The surface this antibody covers on its target, a DUF5071 domain-containing protein from Betaproteobacteria, is built from helices and the loops beside them. One part is rich in alanine, another carries several glutamates, and a threonine, a tyrosine and a histidine also lie within the site.

Target: MTSIVPSDKFDVAAAQRAAVADWDHLRPVATPLLAWVQDANWPVAAVLAPALASVGAPLAPFIDRILVGNDETWKYHLLEAVVARSPALIHLLRPVLERIAFDPTPSESAEEVDQVARSLLAQ

Starting antibody Fv: VH: EVQLVQSGAEVKKPGASVKVSCKASGYTFTHRWMHWVRQAPGQGLEWIGGIFPGDGDTYYRRKFQGRVTMTADTSTSTVYMELSSLRSEDTAVYYCARARRPNIRWDVHLAYWGQGTLVTVSS VL: DVQVTQSPSSLSASVGDRVTITCRSSQSIKNIYGNDVLSWYLHKPGKAPQLLIYDASVRASGVPDRFSGSGSGTDFTLTISSLQPEDFATYYCLQGYKGVATFGQGTKVEIK

Predicted complex (target, then binder):
């Protein structure tokens, strides 16, 4: 289980194992894997973001919890790197995307998460 | 509203140093790279380098390495660019410009710009 | 370093004209996410540059529909579909791949 969750931002081997795992193996560690997409500069994020996007719809509840939270930089990168690549996720997350786009919190506005949400809704 | 307000014009002798300030507001100062760009009279735009105020990390164009120092003061939300050993060729308008994406050093897109600071180097 | 060649260096056009400007990089500037790290800027004397297009084709917030970007890899184009009086300016492309940025030489768009 922990062998598919990267131990640090350079543990690309674990990220590559996660990228080929099925949903049954990913589900118990979905949140830790999504946490590795907090910074697009991290080598592990480059592998995980496209892989998580290809999982698609099963991730929607996990991403929704992050989007209603208070880590705006995490929201920003998840929207751009994961949600943007999955039409299924854009569709399933539409209510929270609309809230961010048109009724952002002050911190969401300061981090420009609303601009990303509006861009996704315009697709 | 993101605003970048720069210090006023400077006149310097060859061999001196200049330190230009850029005060940021309207976003989380420590979450976005700040870049510096200049334009000499009759010339195009030239990228100098950038700083991440969150940790003080810097990237400089090789041409400027050894002469440029960028610093950030998080208590005043202000970035500084110091250019030493000035030559007449350093006469230019200097702009600060904020990166579009949070945290990312790899993808330079310059979303918001300061008003510019004229630095004149003359004997 | 990635070199960027912009053309033409200047052009004359009338209000309502379709204008195209090209930018070519010396190598691919496509990042690991598949995005081309190329942006387009408008610059008028005495004013700050303004971002028009990022990621080669995405219009920045508040930029009019007449501006569009296209291309991928090494060849990029800015198009102004119907030139307006306020569009007479110098335009720059910027490659920003791997944290080192390079501007094109600029294209001055002048009223005919």
């Amino acid at each position: 289980m922990t062998s598919i969750v990267p131990s640090d931002k350079f543990d690309v081997a674990a990220a590559q194992r996660a990228a080929v795992a099925d949903w049954d193996h990913l589900r118990p560690v979905a949140t830790p894997l999504l946490a590795w997409v907090q910074d697009a500069n991290w080598p592990v994020a480059a592998v995980l973001a496209p892989a998580l996007a290809s999982v698609g719809a099963p991730l929607a509840p996990f991403i929704d919890r992050i989007l209603v939270g208070n880590d705006e930089t995490w929201k920003y990168h998840l929207l751009e790197a994961v949600v943007a690549r999955s039409p299924a996720l854009i569709h399933l997350l539409r209510p929270v995307l609309e809230r961010i786009a048109f009724d952002p919190t002050p911190s969401e506005s300061a981090e420009e998460v609303d601009q990303v949400a509006r861009s996704l809704l315009a697709q | 509203e993101v605003q970048l307000v720069q210090s006023g014009a400077e006149v310097k002798k060859p061999g001196a140093s200049v330190k230009v300030s850029c005060k940021a507001s309207g976003y989380t100062f420590t979450h976005r790279w700040m870049h510096w760009v200049r334009q000499a009279p009759g010339q195009g735009l030239e990228w100098i380098g950038g700083i991440f105020p969150g940790d003080g990390d810097t990237y400089y164009r090789r041409k400027f390495q050894g002469r440029v120092t960028m610093t950030a003061d998080t208590s005043t939300s202000t970035v500084y660019m110091e250019l030493s050993s000035l030559r007449s060729e350093d006469t230019a308008v200097y702009y600060c410009a904020r990166a579009r994406r949070p945290n990312i050093r790899w993808d330079v897109h310059l979303a918001y710009w300061g008003q510019g600071t004229l630095v004149t180097v003359s004997s | 370093d990635v070199q960027v060649t912009q053309s033409p260096s200047s052009l004359s056009a009338s209000v309502g004209d379709r204008v195209t400007i090209t930018c070519r990089s010396s190598q691919s500037i496509k990042n690991i996410y598949g995005n081309d790290v190329l942006s387009w800027y408008l610059h008028k004397p005495g004013k700050a540059p303004q971002l028009l297009i990022y990621d080669a084709s995405v219009r920045a917030s508040g930029v009019p529909d007449r501006f569009s970007g296209s291309g991928s890899g090494t060849d990029f184009t800015l198009t102004i579909s119907s030139l307006q009086p306020e569009d007479f300016a110098t335009y720059y492309c910027l490659q920003g791949y791997k944290g080192v940025a390079t501007f094109g030489q600029g294209t001055k768009v002048e009223i005919k």

Every structure and outcome here reflects how a computational model sees the interface, and none comes from a lab measurement. Antibody residues are marked VH or VL and numbered sequentially along each chain. Each round compares one mutation with the baseline, the best design so far.

Q: Round 1 changes Y to F at position 33 of VL, in CDR-L1. The tyrosine rests against the target's A40, A46 and R85 and hydrogen-bonds to the A40 backbone. Is this variant a stronger binder?

A: No, it is predicted to bind about as well, so the baseline stays. Phenylalanine loses the bond to A40 but keeps the packing and reaches target A49, while VH W106 leaves target N41. The ring seems sufficient in this setting.

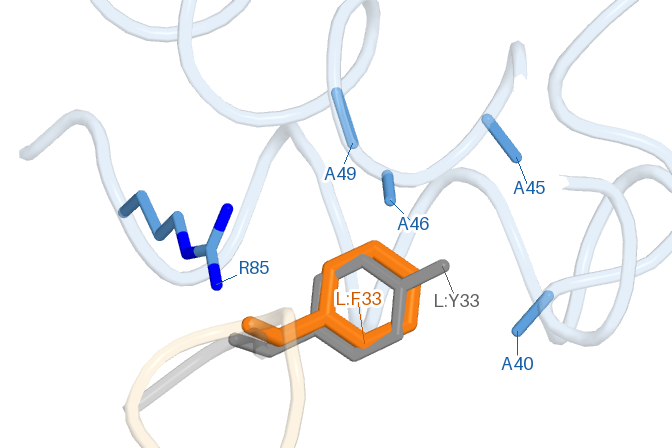
Y to F at VL position 33, with the old side chain gray, the new one orange, and target A40, A45, A46, A49 and R85 blue. Dashes in these pictures mark polar contacts in a single prediction; some don't hold up in repeat predictions, and the text doesn't count them.

Q: Round 2 tries R to A at position 32 of VH, in CDR-H1. The arginine forms salt bridges with target E111 and E112 and hydrogen-bonds to the E111 backbone. Does the mutation loosen the antibody's hold?

A: Yes, the predicted hold is reduced. The model cannot place the variant reliably, probably because alanine offers neither charge nor reach to these acidic residues.

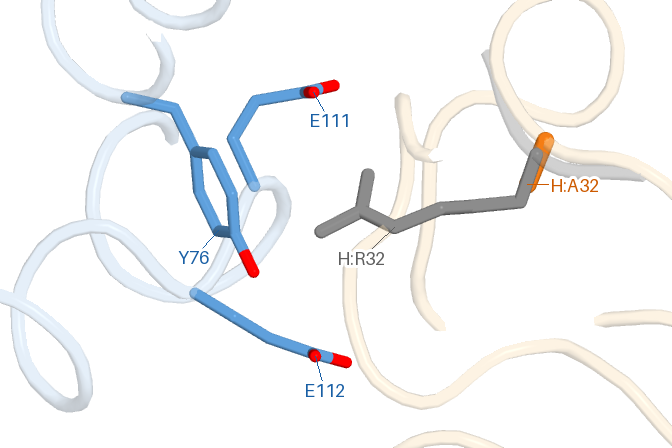
R to A at VH position 32, overlaid on the baseline pose beside target Y76, E111 and E112.

Q: In CDR-H3, VH R98 makes a salt bridge with target E112. Does round 3, R to N at position 98, damage the interface?

A: Yes, binding likely suffers in the model, and no dependable arrangement emerges. Asparagine is polar but short and neutral, which presumably makes it a poor partner for the glutamate.

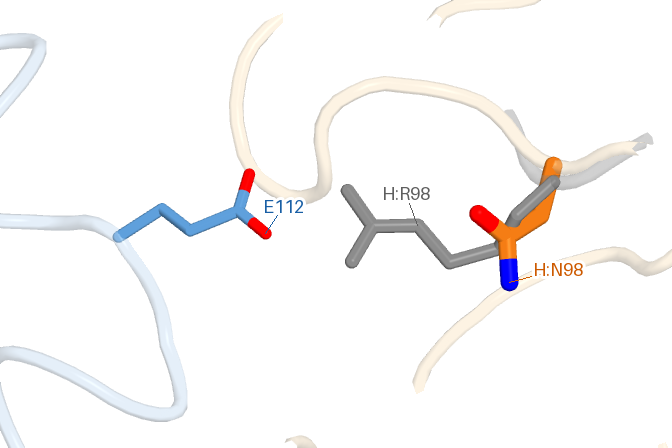
R to N at VH position 98, with target E112.

Q: Round 4 returns to the arginine that pairs with target E111 and E112, with R to K at position 32 of VH. Does the variant gain or lose affinity?

A: It loses predicted affinity, and its placement is uncertain. Since lysine keeps the charge, the site may depend on arginine's broad guanidinium group, which can donate hydrogen bonds in several directions.

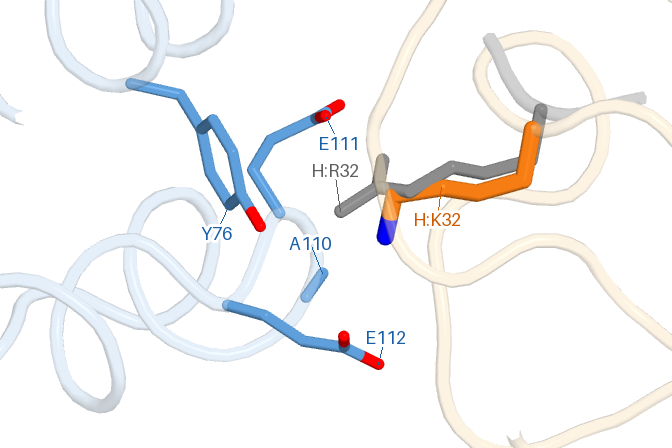
R to K at VH position 32, near target Y76, A110, E111 and E112.

Q: Next door, VH H31 hydrogen-bonds to target T73 and E111 and leans on the latter. Does round 5, H to R at position 31, make a stronger binder?

A: No, modelled binding is about the same, and histidine stays. Arginine keeps only the bond to target T73, and VL Y33 loses its bond to target A40. Positive charge near the glutamates may offset those losses.

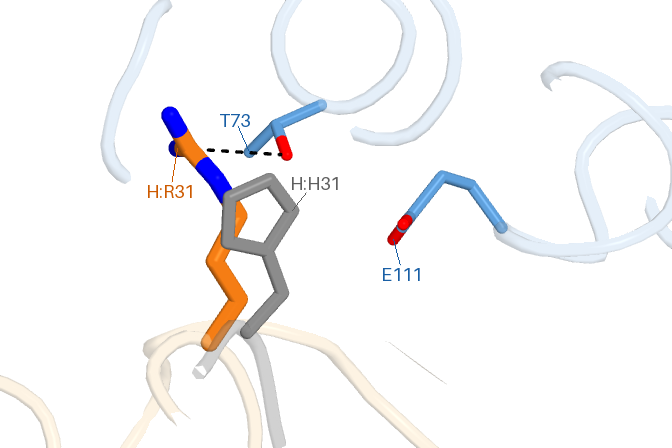
H to R at VH position 31, with target T73 and E111.

Q: Round 6 is P to G at position 102 of VH. This CDR-H3 proline nestles against target T73, Y76 and H77, and its backbone hydrogen-bonds to H77. Is the hold reduced?

A: Yes, it is predicted to weaken, with no clear bound structure. Glycine removes the ring's packing surface and frees the backbone, and either could be costly.

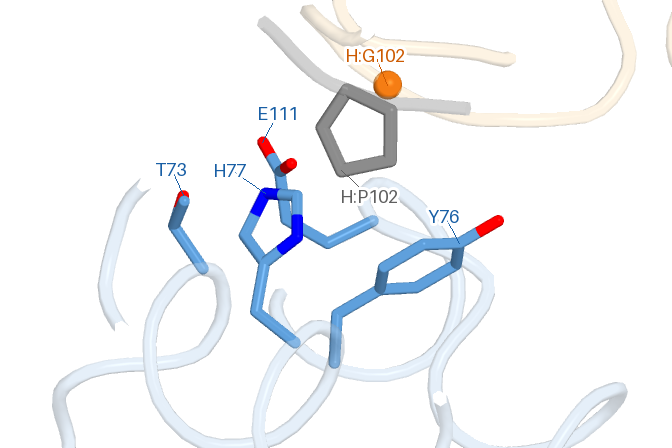
P to G at VH position 102, facing target T73, Y76, H77 and E111.

Q: Round 7 replaces the same proline, lying against target T73, Y76 and H77, with something larger: P to K at position 102 of VH. Does that harm the interface?

A: Yes, binding is expected to suffer, and the model again finds no convincing fit. With both a smaller and a longer residue faring worse, proline's compact, rigid shape looks important.

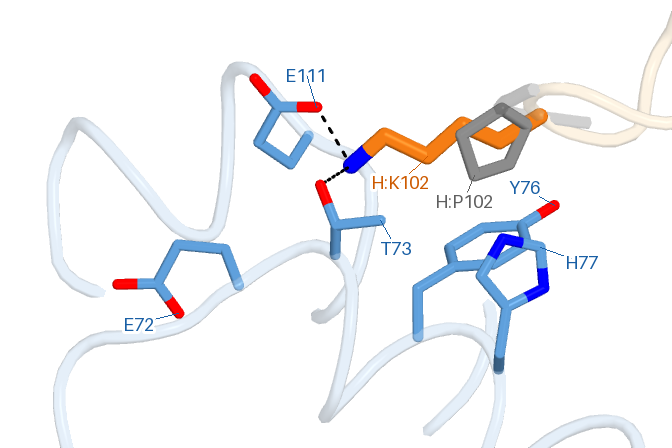
P to K at VH position 102, among target E72, T73, Y76, H77 and E111.

Q: The neighbouring VH R101 lies along target Y76 and E80 and forms a salt bridge with E80. In round 8, does R to P at position 101 raise or lower affinity?

A: It lowers the computed affinity, leaving no trustworthy contacts to inspect. Proline cannot supply the salt bridge and may also bend CDR-H3 unfavorably.

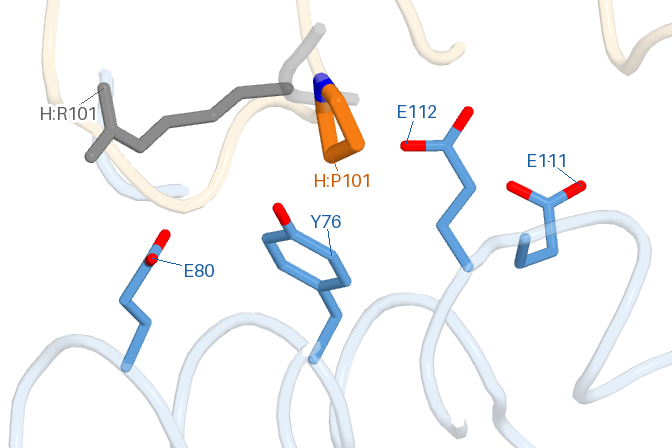
R to P at VH position 101, with target Y76, E80, E111 and E112.

Q: Round 9 makes H to I at position 31 of VH, where histidine hydrogen-bonds to target T73 and E111. Is this a stronger binder?

A: No, it is predicted to be weaker, and its position on the target is unresolved. Histidine and arginine can both make side-chain hydrogen bonds and isoleucine cannot, which suggests a need for polarity here.

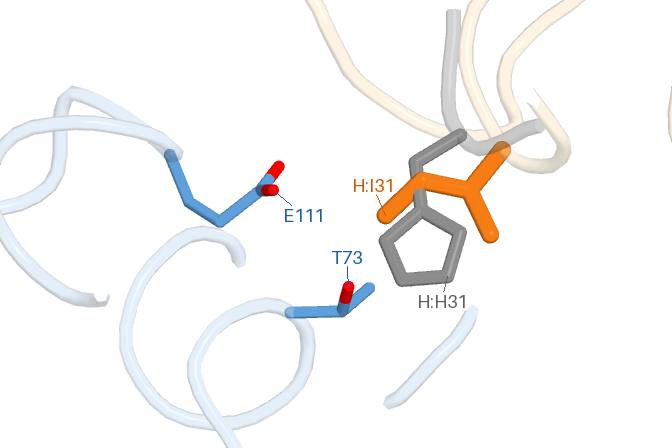
H to I at VH position 31, beside target T73 and E111.

Q: Round 10 tests R to F at position 101 of VH, replacing the arginine that meets target Y76 and E80. Does the grip slacken?

A: Yes, the modelled grip is weaker, without a reliable docking arrangement. A ring could in principle pack against target Y76, but that apparently cannot substitute for a positive charge beside E80.

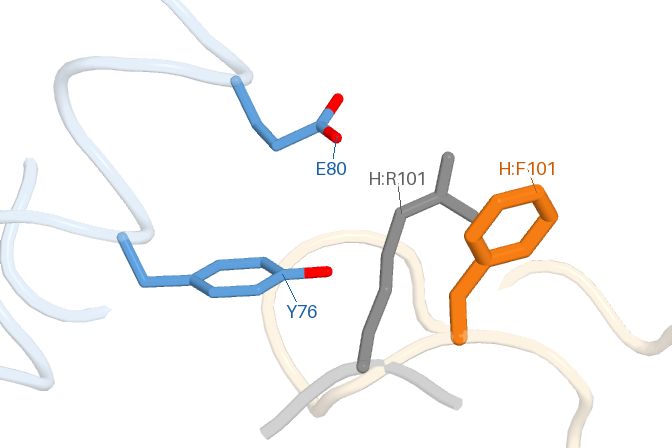
R to F at VH position 101, with target Y76 and E80.

Q: The baseline is still the starting design, in which VL V58, in CDR-L2, has no consistent contact with the target. Does round 11, V to R at position 58, damage the interface?

A: No, it is predicted to benefit binding, and this becomes the baseline. The arginine forms a salt bridge with target E80 and a hydrogen bond with S119, so the likely gain is a long, positive side chain reaching acid that valine could not. Elsewhere, VL I32 gains contacts with target A40 and R85, VL Y33 trades its hydrogen bond to target A40 for one to H77, and CDR-H3 sheds some packing.

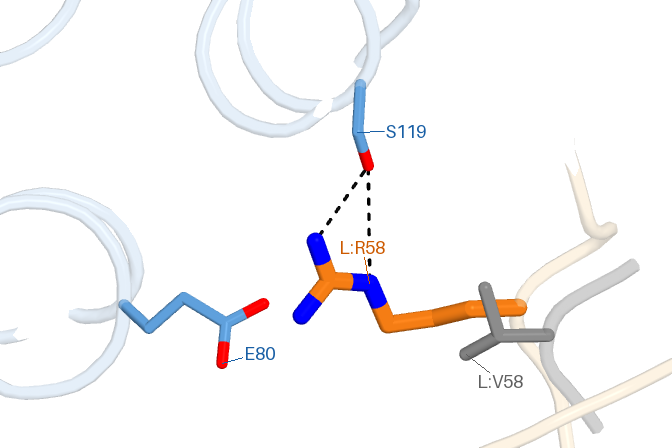
V to R at VL position 58, with target E80 and S119.

Q: Round 12 takes Y to Q at position 54 of VL, a framework residue that only grazes target S119. Is affinity gained or lost?

A: Neither, by the prediction, so tyrosine stays. Glutamine just brushes target E80, while VH R100 switches from target Y76 and E80 to E112 and Q115. VL position 54 seems peripheral.

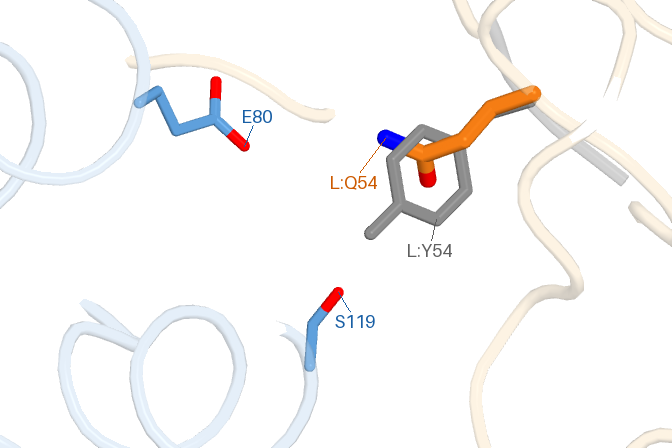
Y to Q at VL position 54, near target E80 and S119.

Q: In CDR-L1, VL I32 sits against target A40 and A46, with a backbone hydrogen bond to R85. Does round 13, I to P at position 32, give a stronger binder?

A: Yes, a far stronger one in the model, and the mutation is carried forward. Proline itself only skims target A46. VL Y33 regains its bond to target A40, and VH R101 and VH I104 recover packing on target E80 and H77, though other contacts with Y76 and H77 go. These exchanges hardly explain so large a gain. Proline may hold the loop in a shape that suits the surface.

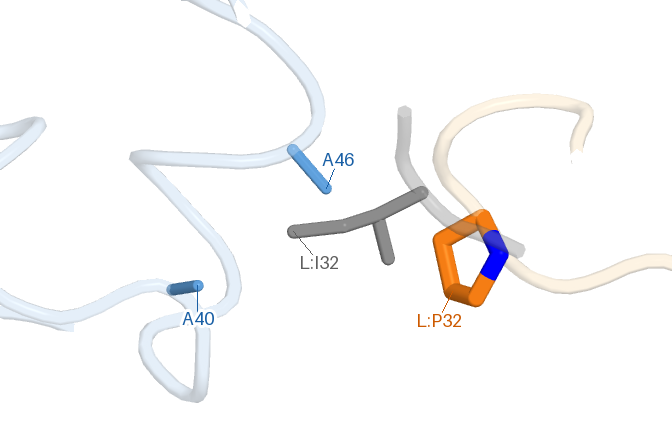
I to P at VL position 32, beside target A40 and A46.

Q: Round 14 is R to H at position 100 of VH. This CDR-H3 arginine hydrogen-bonds to target Y76 and makes a salt bridge with E80. Does the mutation reduce the hold?

A: No, the predicted hold becomes firmer, and histidine joins the baseline. It makes only glancing contact with target Y76 and E112, so the contacts do not account for the gain. Perhaps it eases crowding of positive charge, as VH R101 and VL R58 already engage target E80.

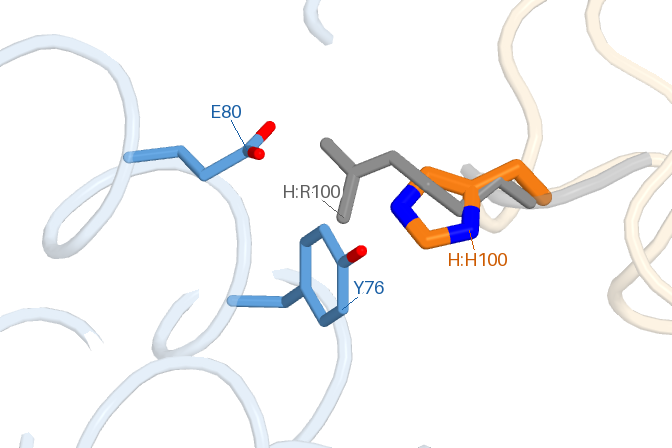
R to H at VH position 100, with target Y76 and E80.

Q: Round 15 revisits Y to F at position 33 of VL. The tyrosine now covers target A40, A45, A46, A49 and A81 and hydrogen-bonds to the A40 backbone. Does the swap hurt the interface?

A: Yes, predicted binding suffers, and tyrosine is kept. Phenylalanine preserves the packing and a backbone bond to target R85 but loses the bond to A40, while VH P102 regains one to target H77. The same mutation is neutral in round 1, so the hydroxyl may matter more once a neighbouring proline limits how the loop can adjust.

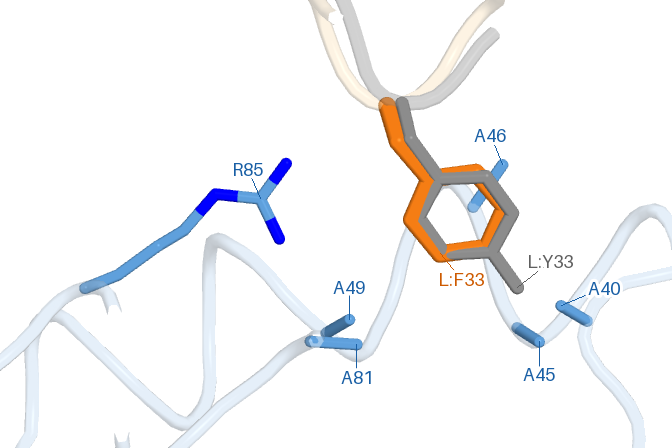
Y to F at VL position 33, among target A40, A45, A46, A49, A81 and R85.

The best design combines V to R at position 58 of VL, I to P at position 32 of VL, and R to H at position 100 of VH. It ranks far above the start, and its interface is predicted with confidence.

Its sequence: VH: EVQLVQSGAEVKKPGASVKVSCKASGYTFTHRWMHWVRQAPGQGLEWIGGIFPGDGDTYYRRKFQGRVTMTADTSTSTVYMELSSLRSEDTAVYYCARAHRPNIRWDVHLAYWGQGTLVTVSS VL: DVQVTQSPSSLSASVGDRVTITCRSSQSIKNPYGNDVLSWYLHKPGKAPQLLIYDASRRASGVPDRFSGSGSGTDFTLTISSLQPEDFATYYCLQGYKGVATFGQGTKVEIK

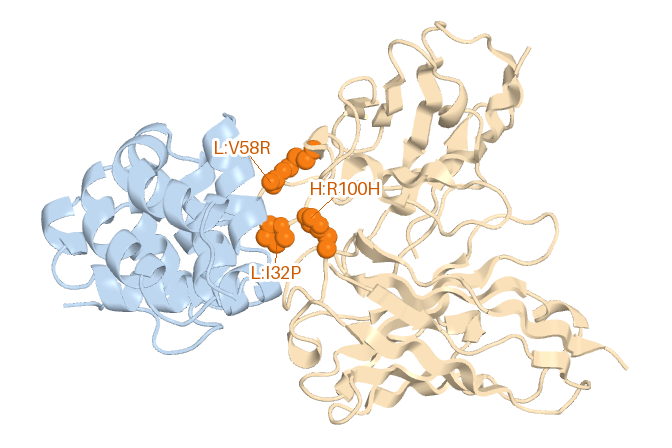
The whole complex, with the target pale blue, the antibody pale orange, and side chains that differ from the start as orange spheres.

The predictions favor well-placed arginines facing the target's glutamates: VH R32 and VH R98 at the E111 and E112 patch, and VH R101 and VL R58 at E80. Every replacement tried at those VH positions fares worse, even lysine at 32. More arginine is not always better, since VH position 100 prefers histidine in the improved design. VH position 31 seems to want a hydrogen-bonding side chain, accepting histidine or arginine but not isoleucine.

They also favor proline at VH position 102, against target T73 and Y76, and at VL position 32, next to a VL Y33 whose ring covers the target's alanines and whose hydroxyl reaches the A40 backbone. The changes to avoid, as modelled, are removing the anchoring arginines, putting flexible glycine or lysine at VH position 102, and dropping that tyrosine hydroxyl once the other improvements are in place.